# Side-chain swaps in a nanobody designed against ribosomal protein bS16

The target was small ribosomal subunit protein bS16 from Lentisphaerota.

Target sequence: MSVVIRLRRTGKRNAACHRIVVTDSRKPRDGSFLENIGVYDPRHKFEKIDLERVDYWIPRGAQPSETVAAIIKRARAGQSPDATSSAAAEAAKTEA

Starting nanobody, numbered sequentially along the chain: QVQLVESGGGLVQAGASLRLSCAASGSTSSGGEYVMGWYRQAPGKQRELVAAIHIEFGVTNYADSVKGRFTISRDRAKNMVYLQMNSLKPEDTAVYYCNFEYYGDYYDEDSWGQGTQVTVSS

A model of the two together, with the target as the first chain:
């Protein structure tokens, strides 16, 4: 099973809003997904991703799309700039 | 269909504050994307975005002209959205409209309230 993190278009006529979803790469784009972990809506300038769920799926082989990878990088820079320094990140990983 | 009821508008002097409220009534089942916001329209001008909020994730966006003065917030349990307007200027005079956008797999909705007048005198 190959797991990806990609954008899924929301709505039938007004597709300005996308979900950030974890899904099996073999499933159709408009099919079921495993988890909704965020929103990306450039028209409303909304951008948010659940980094705890990203940290769960990436080690388990999930492959983010190029756009999602950029969103993840921006979210990490904004949430915990000092977490790149050390122990807090290791402590969170050990506890999981 | 969702119905929207705005309240909190009025006449105030420059520098004052107002808080607008918008209640959404009707079925708001889980599933799909919900975006609510405030738009305003001054006489002879086009309706413009003031602020928007994604209901589930709480992420917001503001027009440049109101950044630092206005704050949008929501109460998910009551299906309420608020606009706190501080340091009001005469240029903020307009009819303020609540907007509800829903994006689902079966239908989309783009609903508007009747509007509430905000007038800021110098």
């Amino acid at each position: 099973m190959s797991v990806v993190i990609r954008l899924r278009r929301t709505g039938k006529r007004n597709a300005a809003c996308h979900r950030i979803v974890v899904t099996d790469s073999r499933k159709p784009r408009d099919g079921s997904f495993l988890e909704n972990i965020g929103v990306y809506d450039p028209r409303h300038k909304f951008e948010k991703i659940d980094l705890e769920r990203v940290d769960y799926w990436i080690p388990r082989g999930a492959q983010p799309s190029e756009t999602v990878a950029a969103i993840i990088k921006r979210a990490r820079a904004g949430q915990s700039p000092d977490a790149t320094s050390s122990a807090a990140a290791e402590a969170a990983k050990t506890e999981a | 269909q969702v119905q929207l009821v705005e309240s909190g508008g009025g006449l105030v002097q420059a520098g004052a504050s107002l808080r607008l409220s918008c209640a959404a009534s009707g079925s708001t089942s889980s599933g799909g994307e919900y975006v609510m916001g405030w738009y305003r329209q001054a006489p002879g001008k086009q309706r413009e975005l003031v602020a928007a909020i994604h209901i589930e994730f709480g992420v917001t966006n503001y027009a440049d002209s109101v950044k630092g003065r206005f704050t949008i917030s929501r109460d998910r349990a009551k299906n309420m959205v608020y606009l706190q307007m501080n340091s009001l200027k005469p240029e903020d005079t307009a009819v303020y409209y609540c907007n509800f956008e829903y994006y689902g797999d079966y239908y989309d909705e783009d609903s508007w309230g009747q509007g509430t007048q905000v007038t800021v005198s110098s």

All structures and binding outcomes described here were computed, not measured.

## 1. Position 57

The first variant had tryptophan in place of Phe57, a CDR2 residue that lay against target Ile37, Gly38, Val39 and Lys48. The swap was predicted to improve binding and entered the baseline, the best design so far. The pose shifted, and tryptophan kept those contacts while reaching target Asn36. Its larger ring probably covered more of this strand.

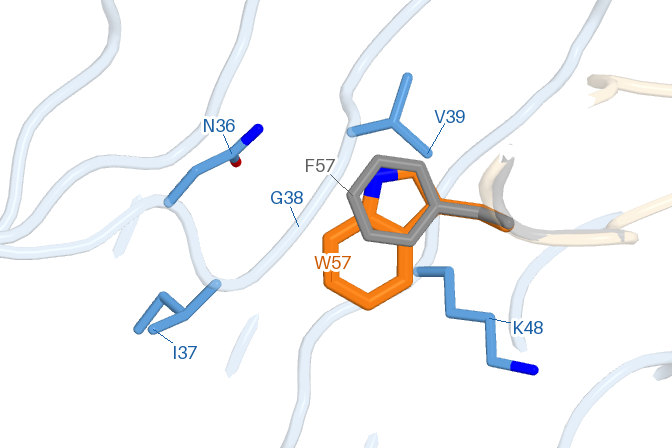
Tryptophan (orange) in place of Phe57 (gray, overlaid on the new pose), beside target Asn36 to Val39 and Lys48 (blue). These views use one predicted model apiece and draw its polar contacts as dashes; only those that persist from model to model count as bonds in the text.

## 2. Position 103

Phenylalanine was tried in place of Tyr103 in CDR3, which touched target Gly11, Ala15 and His44. The modelled interaction was essentially unchanged, and the baseline kept tyrosine. Phenylalanine held the same contacts and added target Thr10 and Cys17, suggesting that the hydroxyl was dispensable.

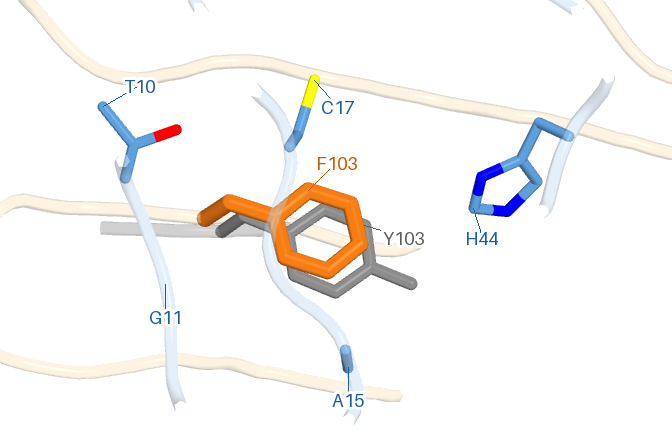
Phenylalanine in place of Tyr103, with target Thr10, Gly11, Ala15, Cys17 and His44.

## 3. Positions 33, 54 and 103

This variant combined methionine in place of Glu33, leucine in place of His54 and lysine in place of Tyr103. On the target, Glu33 in CDR1 touched Thr10 and Cys17 and formed a salt bridge with Arg19, His54 in CDR2 met Val39 and Phe46, and Tyr103 met Gly11, Ala15 and His44.

The combination was predicted to impair binding and was dropped. Leucine preserved the histidine's contacts, but methionine lost the salt bridge and lysine reached only target Cys17. Either loss could have contributed.

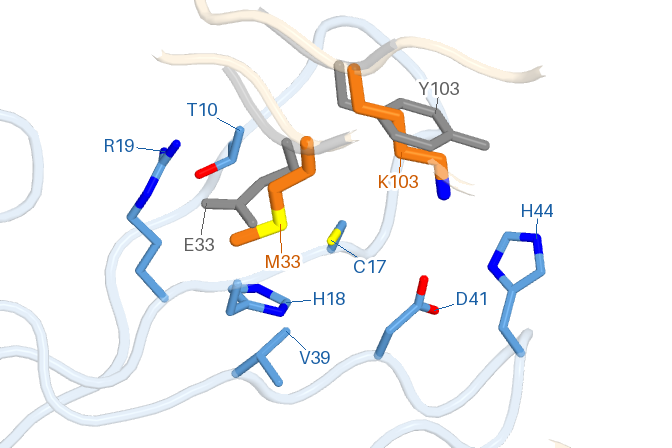
Lysine in place of Tyr103 and methionine in place of Glu33, near target Thr10, Cys17, Arg19, Val39 and His44.

## 4. Position 57

Histidine was put in place of Trp57, which spanned target Asn36 to Val39 and Lys48. The modelled interaction became much weaker, so tryptophan stayed. No reliable pose emerged, perhaps because the small polar ring could not cover the same surface.

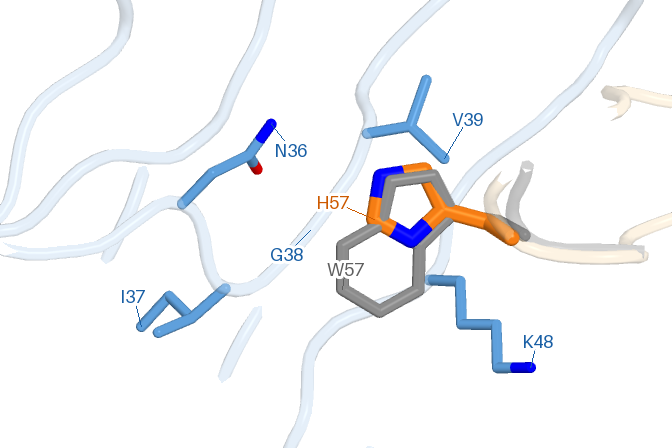
Histidine in place of Trp57, with target Asn36 to Val39 and Lys48.

## 5. Position 61

The next swap was isoleucine in place of Asn61, a CDR2 residue that hydrogen-bonded to the backbone of target His44 and touched Lys45. It was predicted to be severely damaging and was discarded. The complex could not be modelled with confidence, plausibly because isoleucine's side chain cannot form that bond.

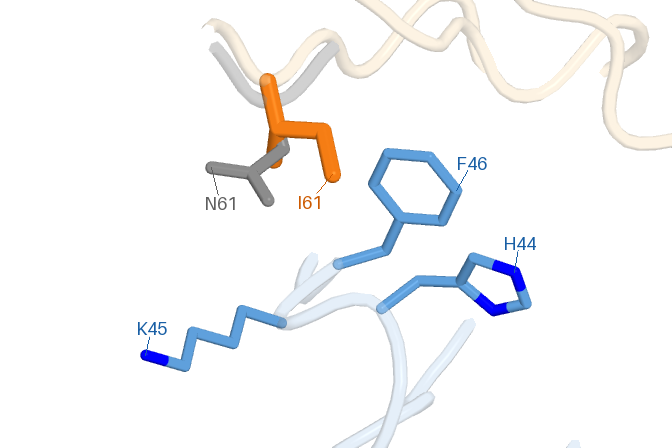
Isoleucine in place of Asn61, with target His44, Lys45 and Phe46.

## 6. Positions 33, 34 and 106

Serine in place of Glu33 came with glutamate in place of Tyr34 and aspartate in place of Tyr106. Glu33 paired with target Arg19 and touched Thr10 and Cys17, while neither tyrosine, in CDR1 and CDR3 respectively, had a lasting target contact.

The modelled interaction grew stronger, and all three swaps joined the baseline. Ser33 only grazed the glutamate's former partners, Glu34 made no stable contact, and Asp106 brushed target Lys12. These contacts did not explain the gain, although added negative charge may have suited this basic target.

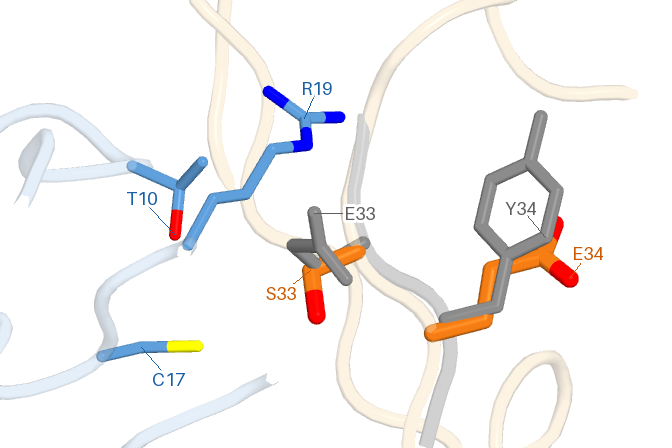
Serine in place of Glu33 and glutamate in place of Tyr34, with target Thr10, Cys17 and Arg19.

## 7. Position 108

Methionine was introduced in place of Asp108 in CDR3, which touched target Lys12 and hydrogen-bonded to its backbone. Predicted to be advantageous, the swap was carried forward. Methionine rested against target Ala15. In CDR1, the Gly32 backbone gained a hydrogen bond to target Arg19, while Ser33 bonded to target Thr10 and touched Cys17. The benefit may have come from both nonpolar contact and better seating of CDR1.

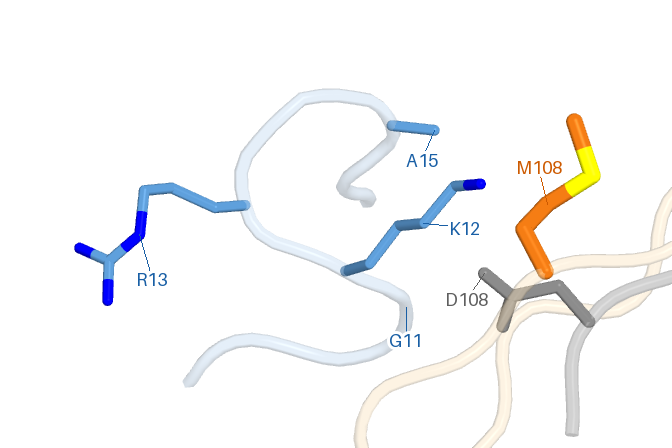
Methionine in place of Asp108, with target Gly11, Lys12, Arg13 and Ala15.

## 8. Position 57

Histidine in place of Trp57 was tested on the updated baseline, where tryptophan covered target Asn36 to Val39 and its backbone bonded to Lys48. The swap was predicted to impair binding greatly and was rejected. Histidine formed hydrogen bonds to target Asn36 and the Gly38 backbone but lost Ile37. The new bonds apparently could not replace broad ring contact.

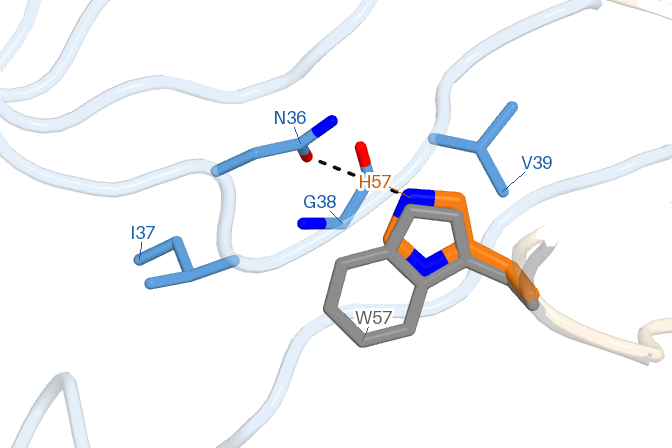
Histidine in place of Trp57, with the old binder overlaid on the new pose beside target Asn36 to Val39.

## 9. Positions 33, 104 and 108

This variant carried aspartate in place of Ser33, serine in place of Gly104 and alanine in place of Met108. On the target, Ser33 bonded to Thr10 and touched Cys17, Gly104 in CDR3 shared a backbone hydrogen bond with Gly11, and Met108 met Ala15.

The modelled interaction weakened, and the baseline stood. Both hydrogen bonds survived, and binder Asp33 and Asp105 gained salt bridges to target Arg19 and Arg8, respectively. However, Ala108 made only faint contact and Trp57 lost its bond to target Lys48, which may have outweighed the gains.

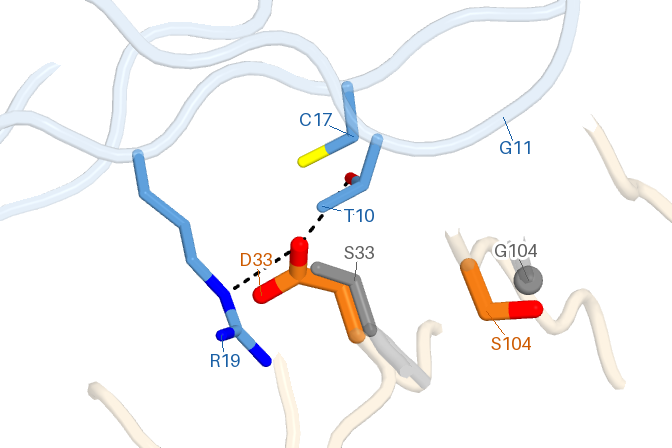
Aspartate in place of Ser33 and serine in place of Gly104, with target Thr10, Gly11, Cys17 and Arg19.

## 10. Positions 35, 103 and 106

Isoleucine in place of Val35 accompanied proline in place of Tyr103 and asparagine in place of Asp106. On the target, Val35 in CDR1 touched His44 and Phe46, and Tyr103 now covered Thr10, Gly11, Ala15 to Cys17 and His44. Asp106 by now had a salt bridge to target Arg9 and a backbone bond to Gly11.

The set was predicted to be highly damaging and was not kept. Isoleucine retained valine's contacts, but proline reached only target Thr10 and asparagine lost both of aspartate's links. The pose shifted and the Gly32 and Ser33 contacts vanished, suggesting that CDR3 had helped to position CDR1.

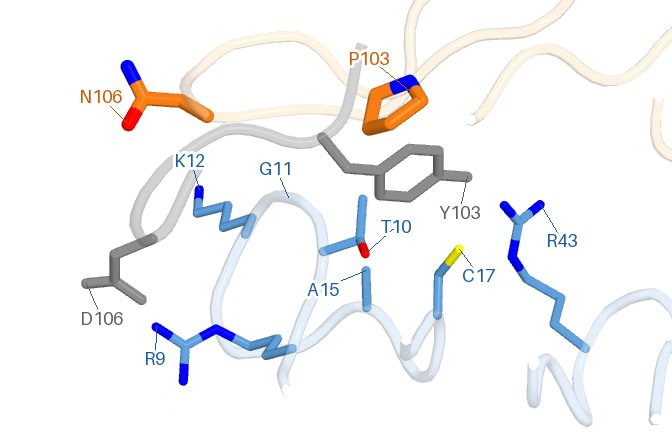
Proline in place of Tyr103 and asparagine in place of Asp106, near target Arg9 to Lys12, Ala15 and Cys17.

## 11. Position 31

Aspartate was tried in place of Gly31 in CDR1, whose backbone hydrogen-bonded to target Arg19. The swap was predicted to be tolerated, without benefit, so glycine remained. The bond persisted, presumably because it needed no particular side chain, and no salt bridge formed.

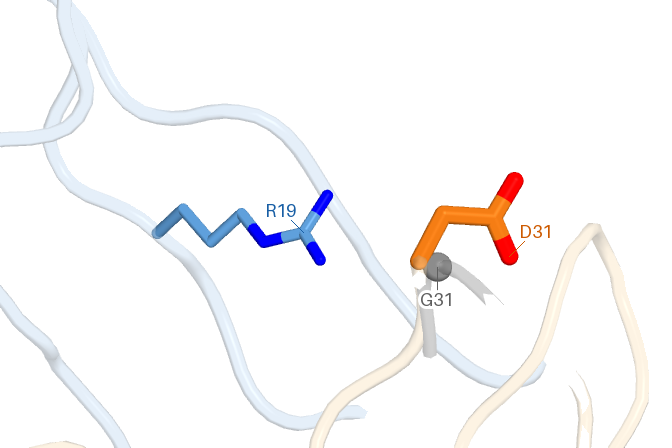
Aspartate in place of Gly31, with target Arg19.

## 12. Position 108

Valine was put in place of Met108, which lay against target Ala15. Predicted binding stayed about level, and the baseline kept methionine. Valine touched target Gly11 and Lys12 instead, so one nonpolar contact seemed able to stand in for another.

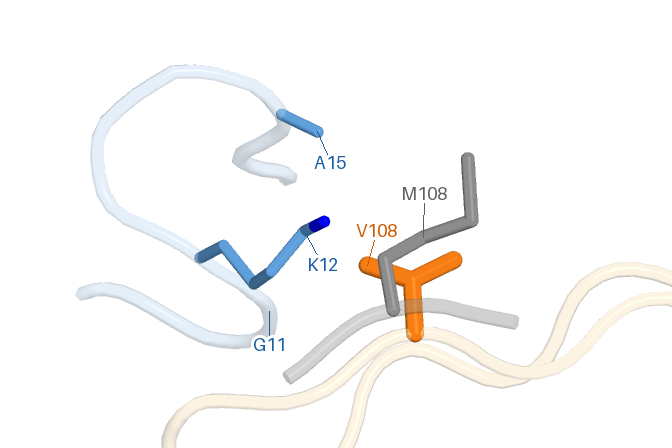
Valine in place of Met108, with target Gly11, Lys12 and Ala15.

## 13. Position 57

This variant had serine in place of Trp57, the residue covering target Asn36 to Val39 and bonding to Lys48. The modelled interaction weakened sharply, and tryptophan was retained. No dependable pose was found, consistent with a need for a large ring here.

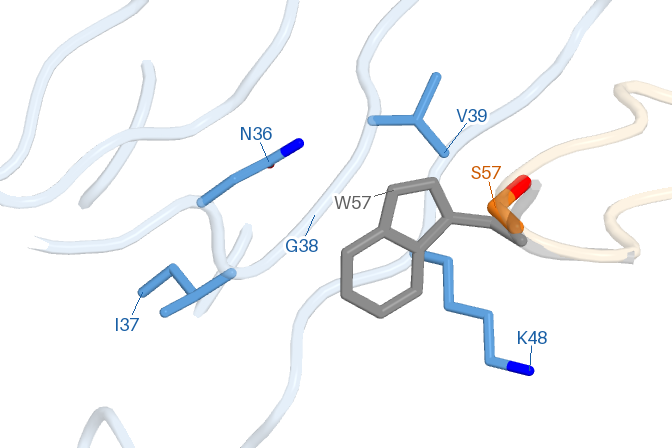
Serine in place of Trp57, overlaid on the earlier pose beside target Asn36 to Val39 and Lys48.

## 14. Position 61

Tyrosine was tested in place of Asn61, which touched target His44 and Lys45 and bonded to the His44 backbone. This was predicted to impair binding and was set aside. Tyrosine kept only the Lys45 contact, and binder Tyr103 also lost target His44. As with isoleucine, the missing hydrogen bond was a likely cause.

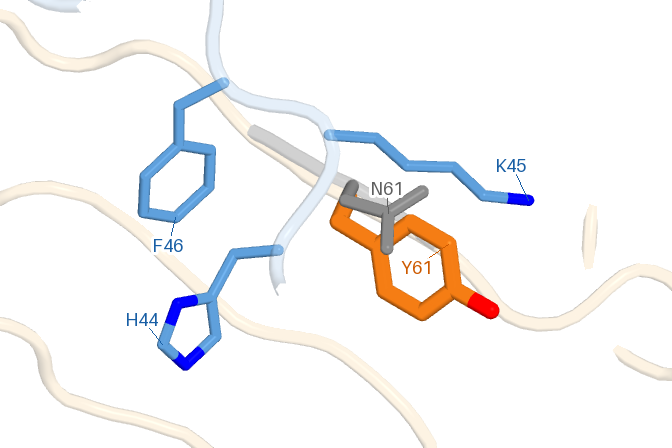
Tyrosine in place of Asn61, with target His44, Lys45 and Phe46.

## 15. Positions 33, 57 and 106

Glutamine in place of Ser33 was combined with tyrosine in place of both Trp57 and Asp106. On the target, Ser33 engaged Thr10 and Cys17, Trp57 engaged Asn36 to Val39 and Lys48, and Asp106 engaged Arg9 and Gly11.

A weaker modelled interaction left the baseline unchanged. Gln33 bonded to target Thr10 and the Cys17 backbone, and binder Glu56 gained a salt bridge to target Arg19. Tyr57, like histidine, bonded to target Asn36 and Gly38 but lost Ile37, while Tyr106 traded aspartate's links for a hydrogen bond to target Asp30. Those losses probably outweighed the new polar contacts.

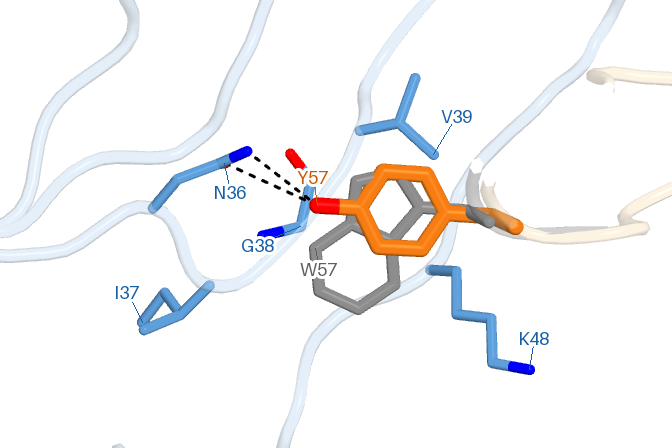
Tyrosine in place of Trp57, with target Asn36 to Val39 and Lys48.

## 16. Positions 35, 56 and 57

The swaps were methionine in place of Val35, leucine in place of Glu56 and aspartate in place of Trp57. On the target, Val35 met His44 and Phe46, Glu56 in CDR2 grazed Asn36, and Trp57 spanned Asn36 to Val39 and Lys48.

Together they were predicted to impair binding severely and were abandoned. The variant had no credible pose. Removing tryptophan might have sufficed, though its effect was not isolated.

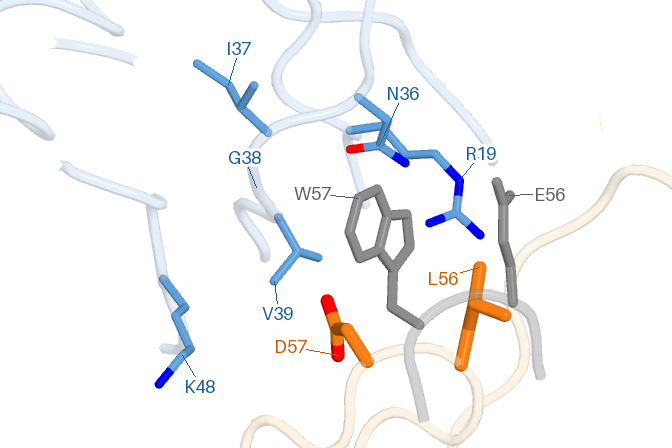
Aspartate in place of Trp57 and leucine in place of Glu56, near target Arg19, Asn36 to Val39 and Lys48.

## 17. Positions 33, 54 and 57

Isoleucine in place of Ser33 came with phenylalanine in place of both His54 and Trp57. On the target, Ser33 engaged Thr10 and Cys17, His54 touched Val39 and Phe46, and Trp57 covered Asn36 to Val39 and bonded to Lys48.

The modelled interaction was far weaker, and none of the swaps was kept. The pose was too uncertain to interpret. The starting design had accommodated Phe57, so the other swaps probably contributed.

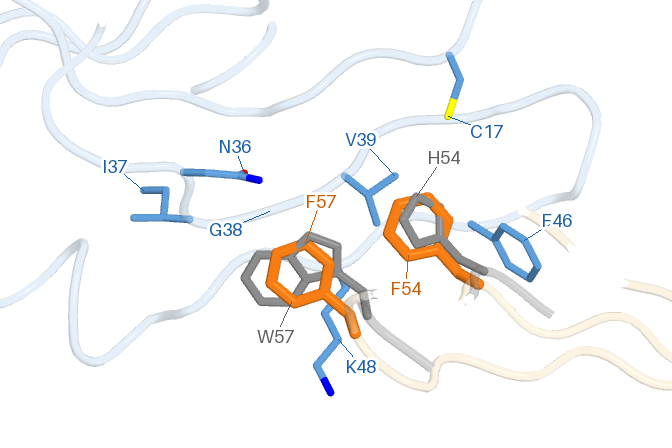
Phenylalanine in place of Trp57 and His54, near target Asn36 to Val39, Phe46 and Lys48.

## 18. Position 35

Aspartate was put in place of Val35, which sat against target His44 and Phe46. The prediction was that this would be strongly damaging, so valine stayed. No trustworthy pose resulted, probably because burying a charge against the phenylalanine ring was costly.

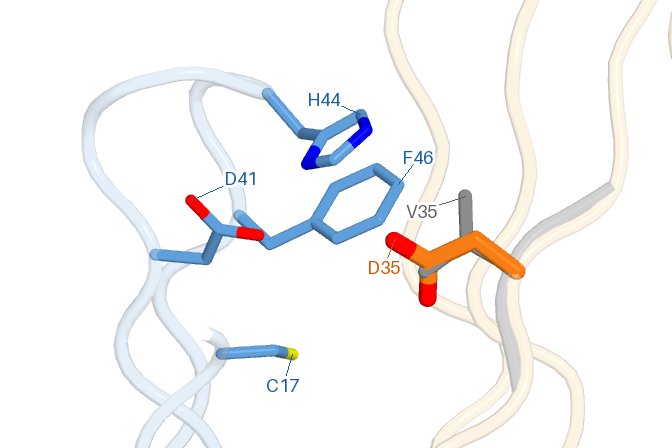
Aspartate in place of Val35, overlaid on the earlier pose near target Cys17, Asp41, His44 and Phe46.

## What the predictions favored

The best design was variant 7, which differed from the start by Ser33, Glu34, Trp57, Asp106 and Met108. It had a confidently modelled interface and was predicted to bind far better than the starting nanobody.

Final sequence: QVQLVESGGGLVQAGASLRLSCAASGSTSSGGSEVMGWYRQAPGKQRELVAAIHIEWGVTNYADSVKGRFTISRDRAKNMVYLQMNSLKPEDTAVYYCNFEYYGDDYMEDSWGQGTQVTVSS

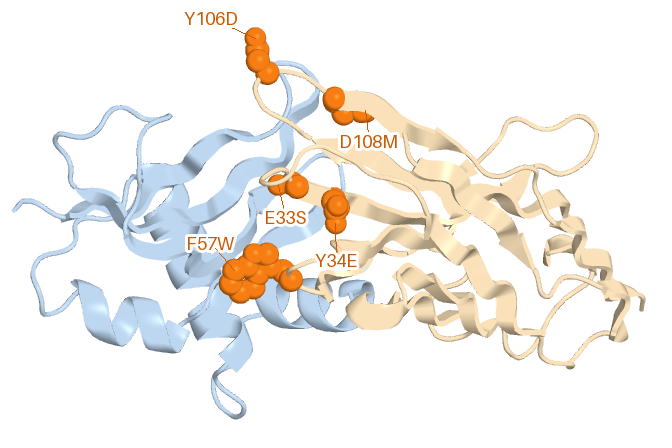
The final complex, with the target in pale blue, the binder in pale orange and side chains that differ from the start as orange spheres.

The predictions favored tryptophan at binder position 57, lying across target Asn36 to Val39. Target Phe46 was met by binder Val35, Ala52, His54 and Val59, and asparagine was preferred at binder position 61, where it bonded to the target His44 backbone.

In CDR3, they favored an aromatic ring at 103 and methionine or valine at 108. Asp106, paired with target Arg9, and Ser33 in CDR1, bonded to target Thr10, also belonged to the preferred arrangement, although neither was tested alone.

The predictions argued against smaller or polar residues at binder position 57, a negative charge at 35, and side chains at 61 that gave up the hydrogen bond. Extra salt bridges or hydrogen bonds did not rescue variants that had surrendered established contacts.